# Tuning a nanobody against a YCII-related protein

The target is the YCII-related domain-containing protein from an Anaerolineae bacterium.

Target sequence: MYVINYTPGAAWIAGQSISDQPLMEHSSYLQQLFDEQRLLFAGPFLDNAGGMAIISVQNEVEAQAIVNCDPAVVNQIFQASLHPWLTLFDSHAGKSLKSRSANEA

Starting nanobody, numbered sequentially along its chain: QVQLQESGGGLEQAGDSLRLSCAASGLTFSNYISGWFRQAPGKEREFVAYIVSTSGSTYYTNSVKGRFTISRDNAKNTVYLQMNSLKPEDTAVYYCARRDIWGLPEDEKSYQYWGQGTQVTVSS

Predicted structure:
Amino acid sequence: MYVINYTPGAAWIAGQSISDQPLMEHSSYLQQLFDEQRLLFAGPFLDNAGGMAIISVQNEVEAQAIVNCDPAVVNQIFQASLHPWLTLFDSHAGKSLKSRSANEA
Amino acid sequence: QVQLQESGGGLEQAGDSLRLSCAASGLTFSNYISGWFRQAPGKEREFVAYIVSTSGSTYYTNSVKGRFTISRDNAKNTVYLQMNSLKPEDTAVYYCARRDIWGLPEDEKSYQYWGQGTQVTVSS
Repeated sequence: MYVINYTPGAAWIAGQSISDQPLMEHSSYLQQLFDEQRLLFAGPFLDNAGGMAIISVQNEVEAQAIVNCDPAVVNQIFQASLHPWLTLFDSHAGKSLKSRSANEA
Repeated sequence: QVQLQESGGGLEQAGDSLRLSCAASGLTFSNYISGWFRQAPGKEREFVAYIVSTSGSTYYTNSVKGRFTISRDNAKNTVYLQMNSLKPEDTAVYYCARRDIWGLPEDEKSYQYWGQGTQVTVSS
């Protein structure tokens, strides 16, 4: 698994929250990754620091390609760092997908 | 452009139930946060609840937790607010709003699209 950490990039509108950034293409891109089962979690930090995504892909080359094709990264609204990640604590371990859909998604 | 229309408001007694609907029309999309806000007479508009379209995650302001339920029907492009155990302090104009999923969901200034509002009046 890989973590993408998003922070404000060069085209981030200064002095404005994440809500004021033109991120519609980014949202559509994440939906595509989710439909392809390559995105596990994504969302904004509620303190306006940016956001993160957790992706499930085979290798770092594939993960880096996901970052490089992200419209928010291409348009410099975000800058991104990519980190291979090992889950050590998982409260969802052994839970069904039904328990995830209502309360954990 | 997305256009939002609330319906289902009215006059109710304390303890009654009411369901509000928010129908979206125009350019439809599946990636949104939808929120309900309310404004009592002489008060600032306040956050009530939101739903994240992609995950189905919901959040409620403390005064409505356990009484109100937000839900969605993506096939009808409609969001609902089920209001149970109504109280006189729930009296307000209720607005639905919608925004990009990467927004801050409790901040009314972050919402791009707004309905015209529907009046809910709860008598004691």

All structures and effects on binding described here are computed predictions, not laboratory measurements.

## Step 1: D100Y and L104T

Should we expect the D100Y, L104T variant to bind less well than its parent, the starting nanobody? Yes, weaker binding is predicted.

In the binder's CDR3 loop, Leu104 rests against target Ile18 and Leu46 and forms a backbone hydrogen bond to Ser19, while Asp100 only grazes target Ser27. The variant cannot be placed reliably. Threonine may be too short and polar for that hydrophobic patch, though either mutation could be responsible.

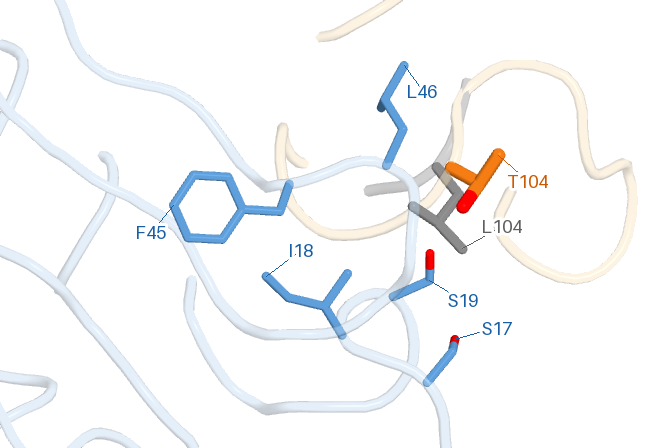
L104T is overlaid on the parent's pose, with the old side chain gray, the new one orange, and target residues including Ile18, Ser19 and Leu46 blue. Dashes in these pictures mark polar contacts in a single prediction; the text goes by what most predictions agree on, which may be fewer bonds.

## Step 2: S30T, I101D and L104K

Are S30T, I101D and L104K expected to mature affinity? No, predicted affinity erodes, and the parent stays.

Binder Ser30 and Ile101 lightly touch target Gln31 and Ser27, respectively. No dependable pose emerges after mutation. A charged lysine facing target Ile18 and Leu46 is a plausible cause, but it is not tested alone.

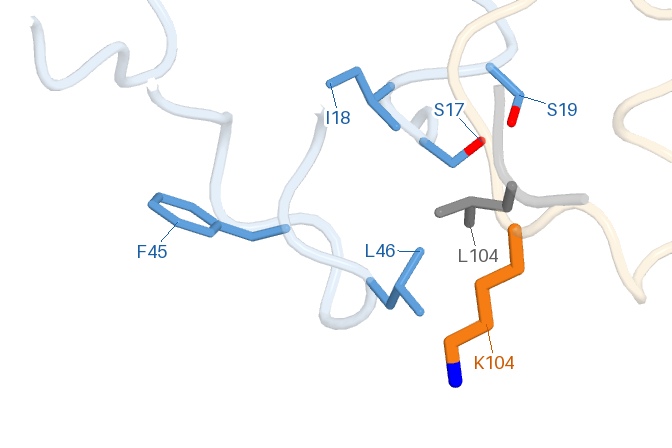
L104K is overlaid on the parent's pose beside target Ile18, Ser19 and Leu46.

## Step 3: N31T

Is N31T likely to reinforce the interaction? Yes, the modelled interaction strengthens, and this variant becomes the parent.

In CDR1, Asn31 only brushes target Ser27 and Gln31. Thr31 hydrogen-bonds to that helical glutamine through both backbone and side chain, and binder Phe29 settles against target Ser28. Threonine's hydroxyl, held close to the backbone, probably suits the spacing here.

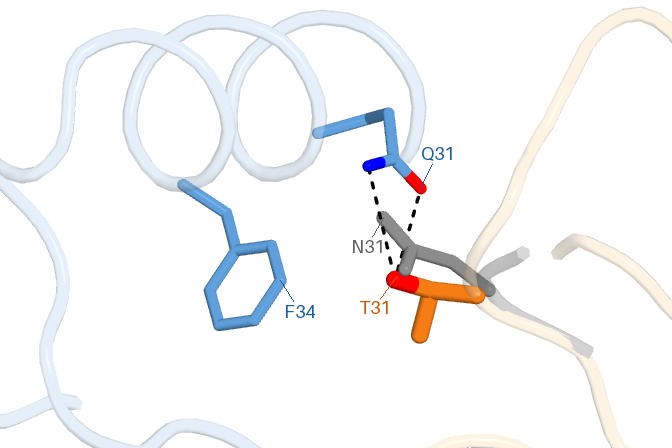
N31T is shown with target Gln31 and Phe34.

## Step 4: S30D, Y50G and P105Y

Do S30D, Y50G and P105Y undermine what the parent does well? Yes, they are predicted to weaken binding and are dropped.

The parent's Ser30 now hydrogen-bonds to target Gln31, while its Tyr50 and Pro105 skim target Leu46. The variant has no trustworthy pose. Disturbing that bond, removing an aromatic ring or losing proline's rigidity could each contribute.

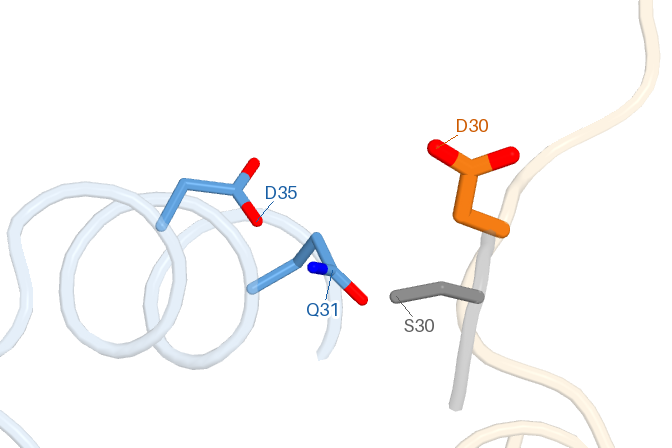
S30D is shown with target Gln31 and Asp35.

## Step 5: F29W, D100G and L104S

Are F29W, D100G and L104S together enhancing, neutral or detrimental? They are strongly detrimental to predicted affinity.

In the parent, Phe29 lies against target Ser28 and Gln31, Asp100 grazes target Ser27, and Leu104 covers target Ile18 and Leu46. The variant's placement is uncertain. Small, polar serine is unlikely to replace leucine's packing, and glycine may loosen CDR3.

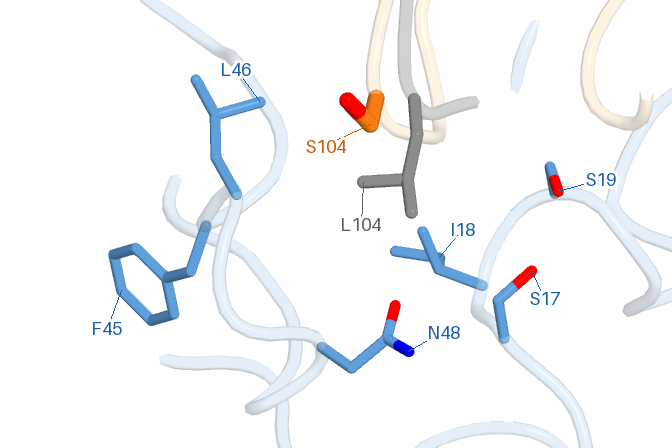
L104S appears with target residues including Ile18, Ser19 and Leu46.

## Step 6: G103E

Is the G103E variant expected to bind less well than the parent? Yes, its predicted binding is far weaker.

Binder Gly103 makes glancing contact with target Ile18, Ser19 and Pro44, and with glutamate no convincing complex is found. There may be no room for a charged side chain, or the loop may need a backbone shape that glycine adopts more easily.

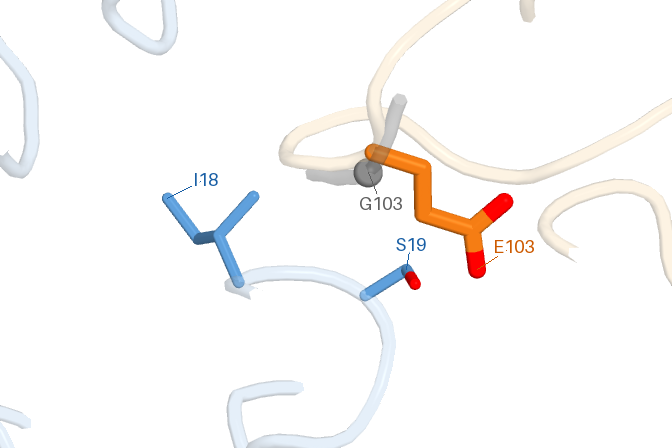
G103E appears with target Ile18 and Ser19.

## Step 7: D107E

Is D107E predicted to be an affinity-maturing mutation? Yes, computed affinity rises, and it is carried forward.

Binder Asp107 scarcely reaches target Ser17 and Ser19, whereas Glu107 hydrogen-bonds to both. Binder Lys109 also gains a salt bridge with target Asp20. Since the charge is unchanged, the extra methylene's reach is the likely benefit.

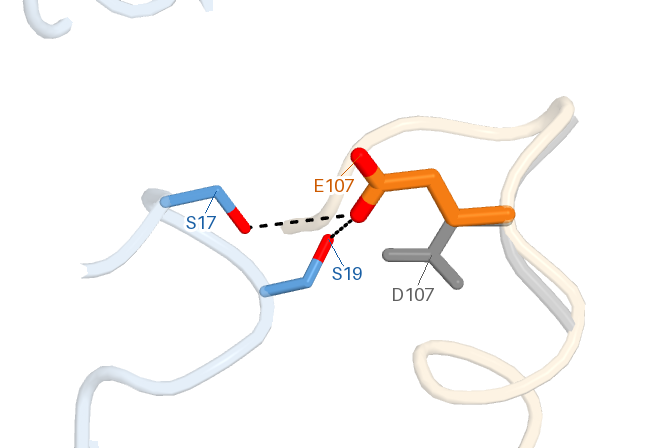
D107E is shown with target Ser17 and Ser19.

## Step 8: F29Y, Y50S and I101K

Are F29Y, Y50S and I101K likely to reinforce the interaction? No, they are expected to weaken it.

Binder Phe29 by now only skims the target. Tyr29 packs against target Met24, Ser28 and Gln31 and hydrogen-bonds to Ser28. However, Ser50 loses the light touch on target Leu46, Lys101 keeps isoleucine's contact with target Met24 but not Ser27, and the pose shifts. Added contacts at one position need not improve the whole.

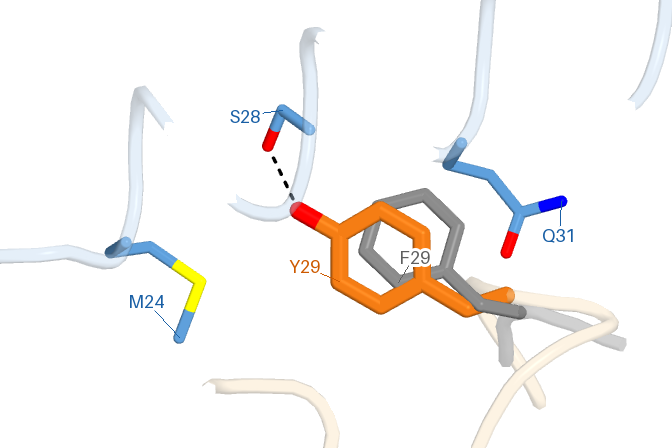
F29Y is shown with target Met24, Ser28 and Gln31.

## Step 9: D100N

Does D100N undermine the parent's modelled hold on the target? No, predicted binding keeps pace, and the parent is retained.

Binder Asp100 grazes target Ser27, while Asn100 forms a backbone hydrogen bond to it. Neither the negative charge nor the new bond appears decisive.

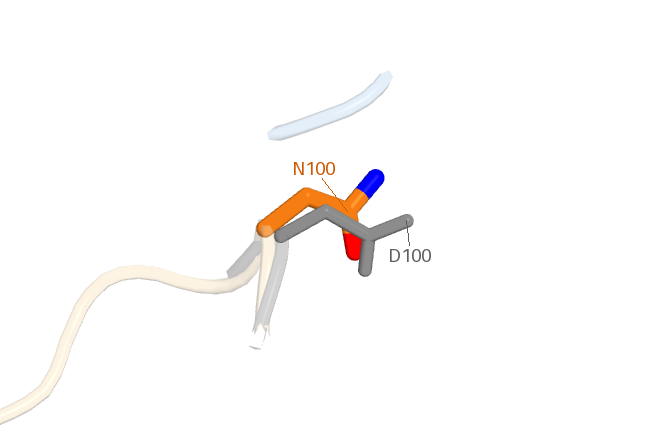
D100N is shown with no target residue near enough to draw.

## Step 10: I33V, I101N and S110A

Is the combination of I33V, I101N and S110A enhancing, neutral or detrimental? It enhances predicted affinity, and all three mutations enter the parent.

Binder position 33 has no stable target contact before or after, and position 110 still just brushes target Ser19. Asn101 keeps the packing against target Met24 but gives up that against Ser27, while binder Lys109 gains contact with target Ser19. These small differences do not clearly explain the gain.

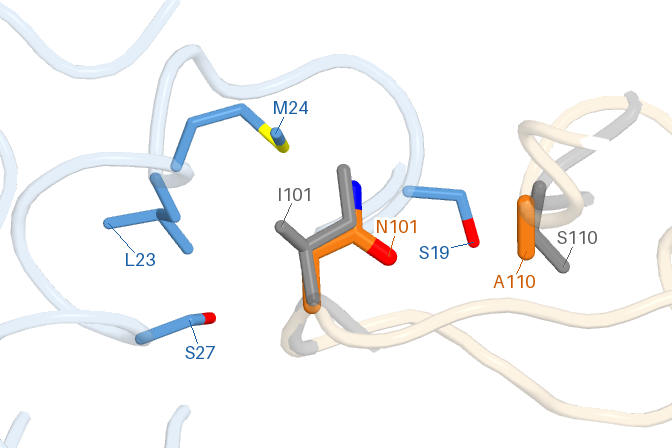
I101N and S110A appear with target Ser19, Leu23, Met24 and Ser27.

## Step 11: Y50A

Is the Y50A variant expected to bind less well than the parent? Yes, its predicted binding is weaker.

Tyr50, in CDR2, only skims target Leu46, and alanine makes no lasting contact. Packing against target Ser19 passes from binder Lys109 to Glu107. Given its slight direct contact, the tyrosine ring may matter mainly as a support for CDR3.

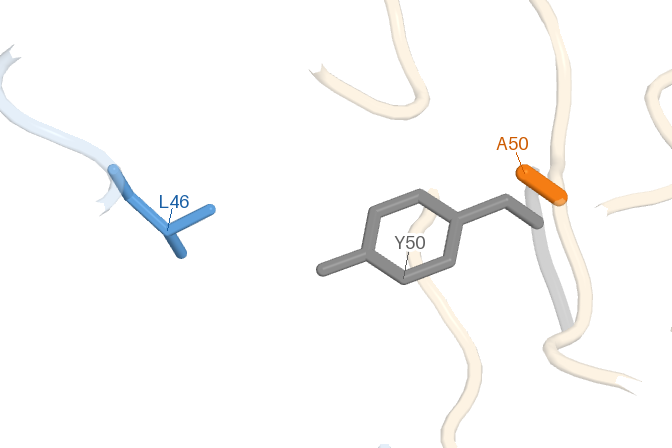
Y50A appears with target Leu46.

## Step 12: S30N, Y50P and E107S

Would S30N, Y50P and E107S be expected to mature affinity? No, computed affinity falls sharply.

Binder Asn30 loses serine's hydrogen bond to target Gln31, and Thr31 loses its backbone bond there. Pro50 does not reach target Leu46, and Ser107 lacks glutamate's bonds to target Ser17 and Ser19. Binder Lys109 also slips off Ser19. These losses apparently outweigh new packing between binder Trp102 and target Leu23.

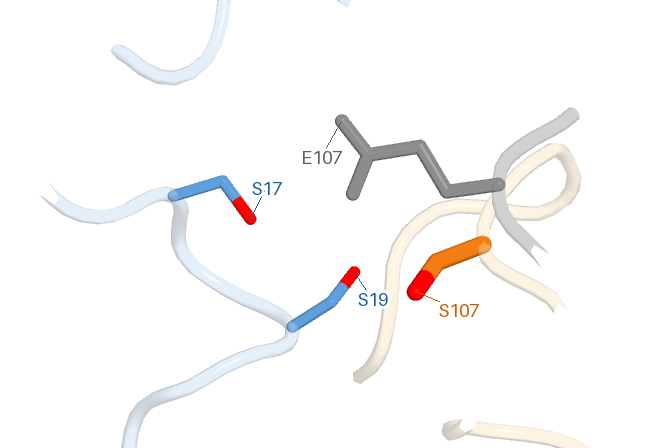
E107S is shown with target Ser17 and Ser19.

## Step 13: E107R

Is E107R likely to strengthen the interaction? No, it severely undermines the modelled interaction.

Binder Glu107's hydrogen bonds to target Ser17 and Ser19 give way to a faint touch on Ser19, and binder Lys109 stops packing there. Arginine's side chain cannot accept hydrogen bonds as a carboxylate does, which probably contributes.

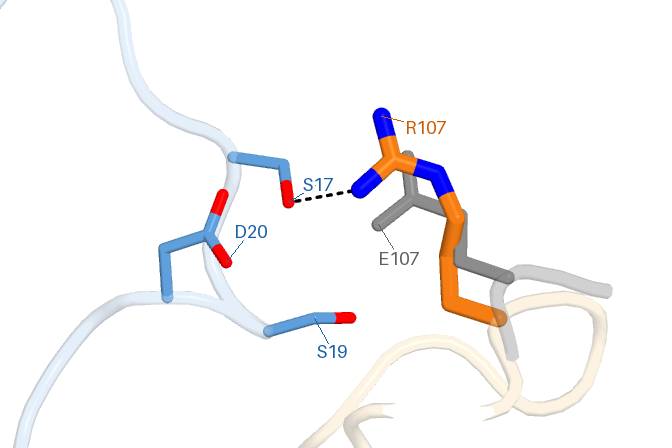
E107R is shown with target Ser17, Ser19 and Asp20.

## Step 14: F29S, T31V and Q112N

Do F29S, T31V and Q112N undercut the parent? No, predicted binding is comparable, though they are not adopted.

Ser29 gains a hydrogen bond to target Gln31, but binder positions 30 and 31 lose theirs, with Val31 packing against target Gln31 and Phe34 instead. Binder Asn101 adds contact with target Leu23 and bonds to Ser27 and the Met24 backbone. Binder position 112 still grazes Met24. Gains and losses seem to cancel.

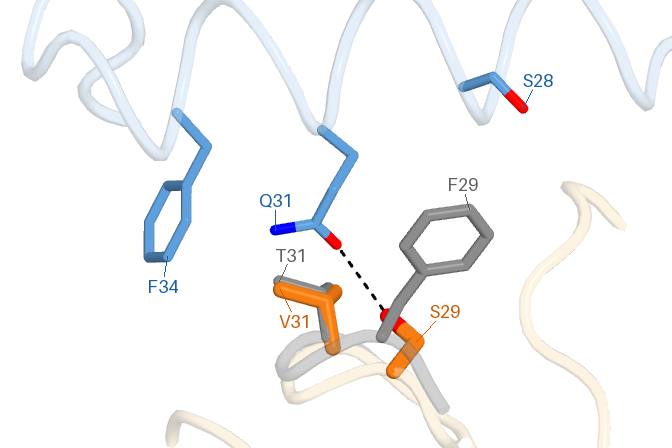
T31V and F29S appear with target Ser28, Gln31 and Phe34.

## Step 15: P105L

Is P105L enhancing, neutral or detrimental? It is predicted to be highly detrimental.

In this parent, Pro105 sits against target Leu46. Leucine, although hydrophobic, does not hold that contact, and binder Lys109 leaves target Ser19. Proline's ring probably sets the loop's shape as well as providing packing.

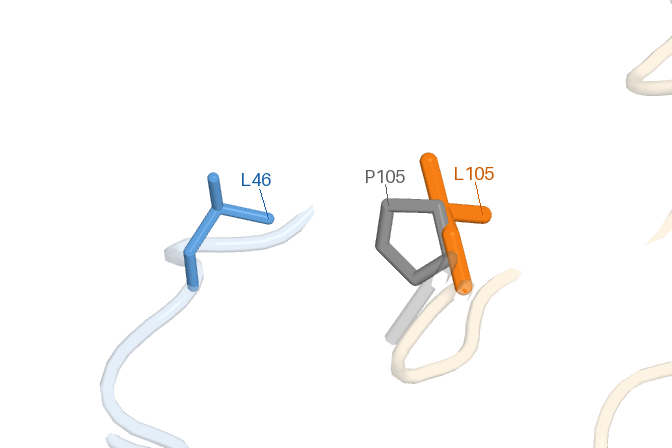
P105L appears with target Leu46.

## Step 16: E107G

Is E107G expected to weaken binding? Yes, predicted binding declines.

Binder Gly107 has no side chain to bond with target Ser17 and Ser19. Binder Lys109 also loses its packing against target Ser19 and Asp20, along with its salt bridge, suggesting that glutamate helps position this whole stretch.

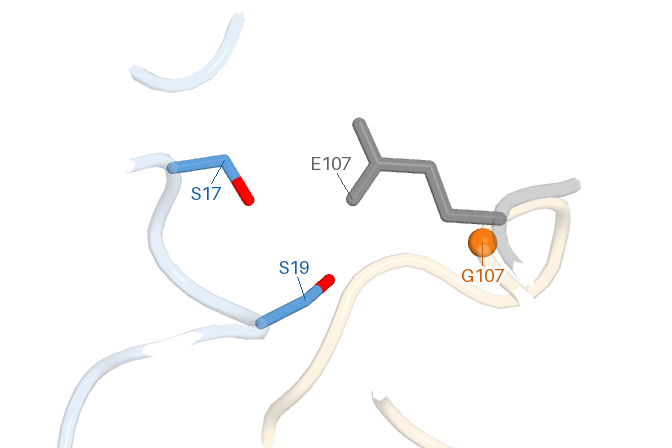
E107G is shown with target Ser17 and Ser19.

## Step 17: F29W, Y50T and G56K

Are F29W, Y50T and G56K predicted to be affinity-maturing? No, modelled affinity drops.

Binder Phe29 brushes target Ser28 and Gln31, whereas the larger Trp29 brushes only Gln31. Thr50 loses touch with target Leu46, and binder position 56 has no stable contact either way. Losing Tyr50 is a reasonable suspect, given step 11.

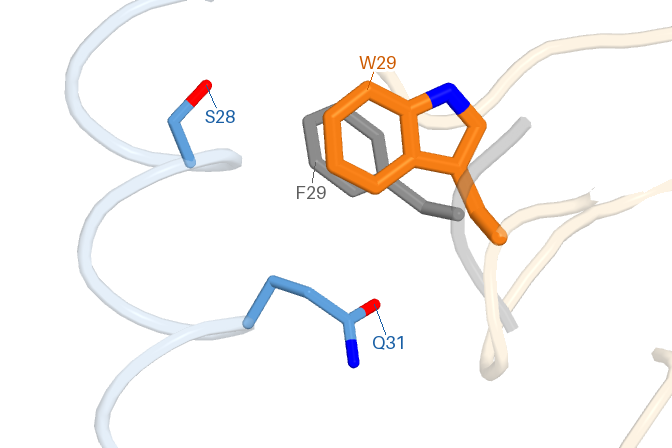
F29W is shown with target Ser28 and Gln31.

## Step 18: F29S and R99Y

Are F29S and R99Y likely to reinforce the interaction? Yes, stronger binding is predicted, and both are kept.

Binder Ser29 replaces phenylalanine's glancing contacts with a hydrogen bond to target Gln31, and binder Asn101 bonds to target Ser27 and the Met24 backbone. Unlike in step 14, binder Ser30 and Thr31 keep their bonds, which may explain the difference. Neither Arg99 in the parent nor Tyr99 steadily contacts the target, but an indirect contribution remains possible.

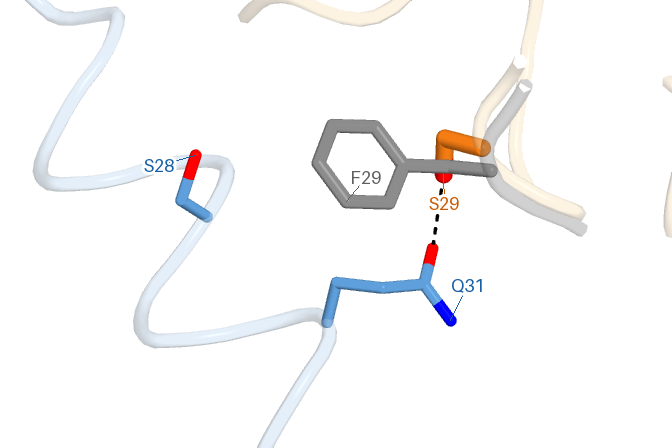
F29S appears with target Ser28 and Gln31.

## Step 19: P105E, E107N and A110Q

Do P105E, E107N and A110Q undermine what the parent does well? Yes, predicted binding is far weaker, and the parent stands.

The parent's Pro105 rests on target Leu46, its Glu107 bonds to target Ser17 and Ser19, and its Ala110 grazes Ser19. The variant cannot be positioned with confidence. Replacing Pro105 or Glu107 alone is unfavorable in earlier steps, so both losses probably count.

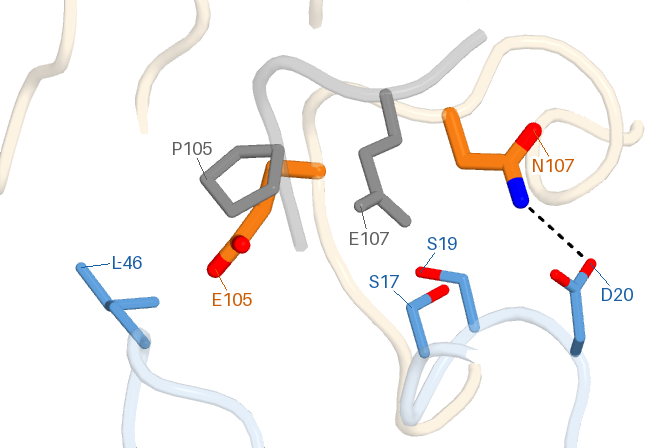
E107N and P105E appear with target Ser17, Ser19, Asp20 and Leu46.

## The resulting design

The best design comes from step 18 and carries F29S, N31T, I33V, R99Y, I101N, D107E and S110A. It is predicted to bind far better than the starting nanobody, with a confidently modelled interface.

Final sequence: QVQLQESGGGLEQAGDSLRLSCAASGLTSSTYVSGWFRQAPGKEREFVAYIVSTSGSTYYTNSVKGRFTISRDNAKNTVYLQMNSLKPEDTAVYYCARYDNWGLPEEEKAYQYWGQGTQVTVSS

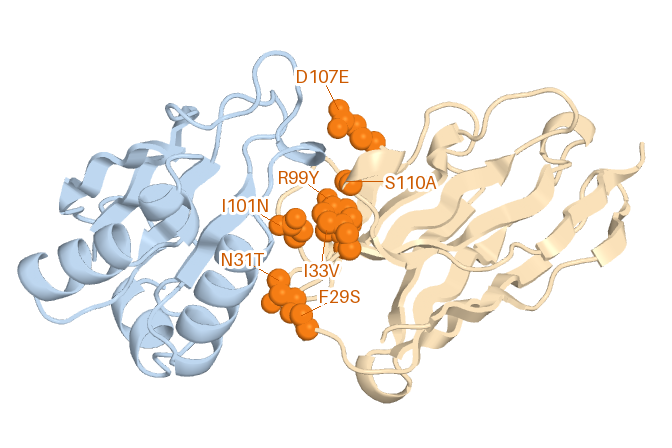
The whole final complex shows the target in pale blue and the binder in pale orange, with side chains that differ from the start as orange spheres.

## What this target wants from a binder

The predictions favor a hydrophobic center in CDR3. Binder Trp102, never mutated here, nestles among target residues including Tyr6, Leu23, His26, Leu30, Pro44 and Phe78. Beside it, binder Leu104 covers target Ile18 and Leu46, and Pro105 adds packing against the latter.

Around this center, they favor polar side chains of suitable length. Binder Glu107 reaches target Ser17 and Ser19, Lys109 pairs with target Asp20, and Asn101 bonds to target Met24 and Ser27. In CDR1, the small hydroxyl-bearing Ser29, Ser30 and Thr31 converge on target Gln31, while CDR2's Thr54 lies against target Phe34.

Single mutations argue against glutamate at binder position 103, leucine at 105, arginine or glycine at 107, and alanine at 50. Polar replacements for Leu104 also look unfavorable, though they occur only in combinations. The predictions favor keeping Gly103 and Tyr50 despite their slight contact with the target, probably because they shape the loop that carries the interface.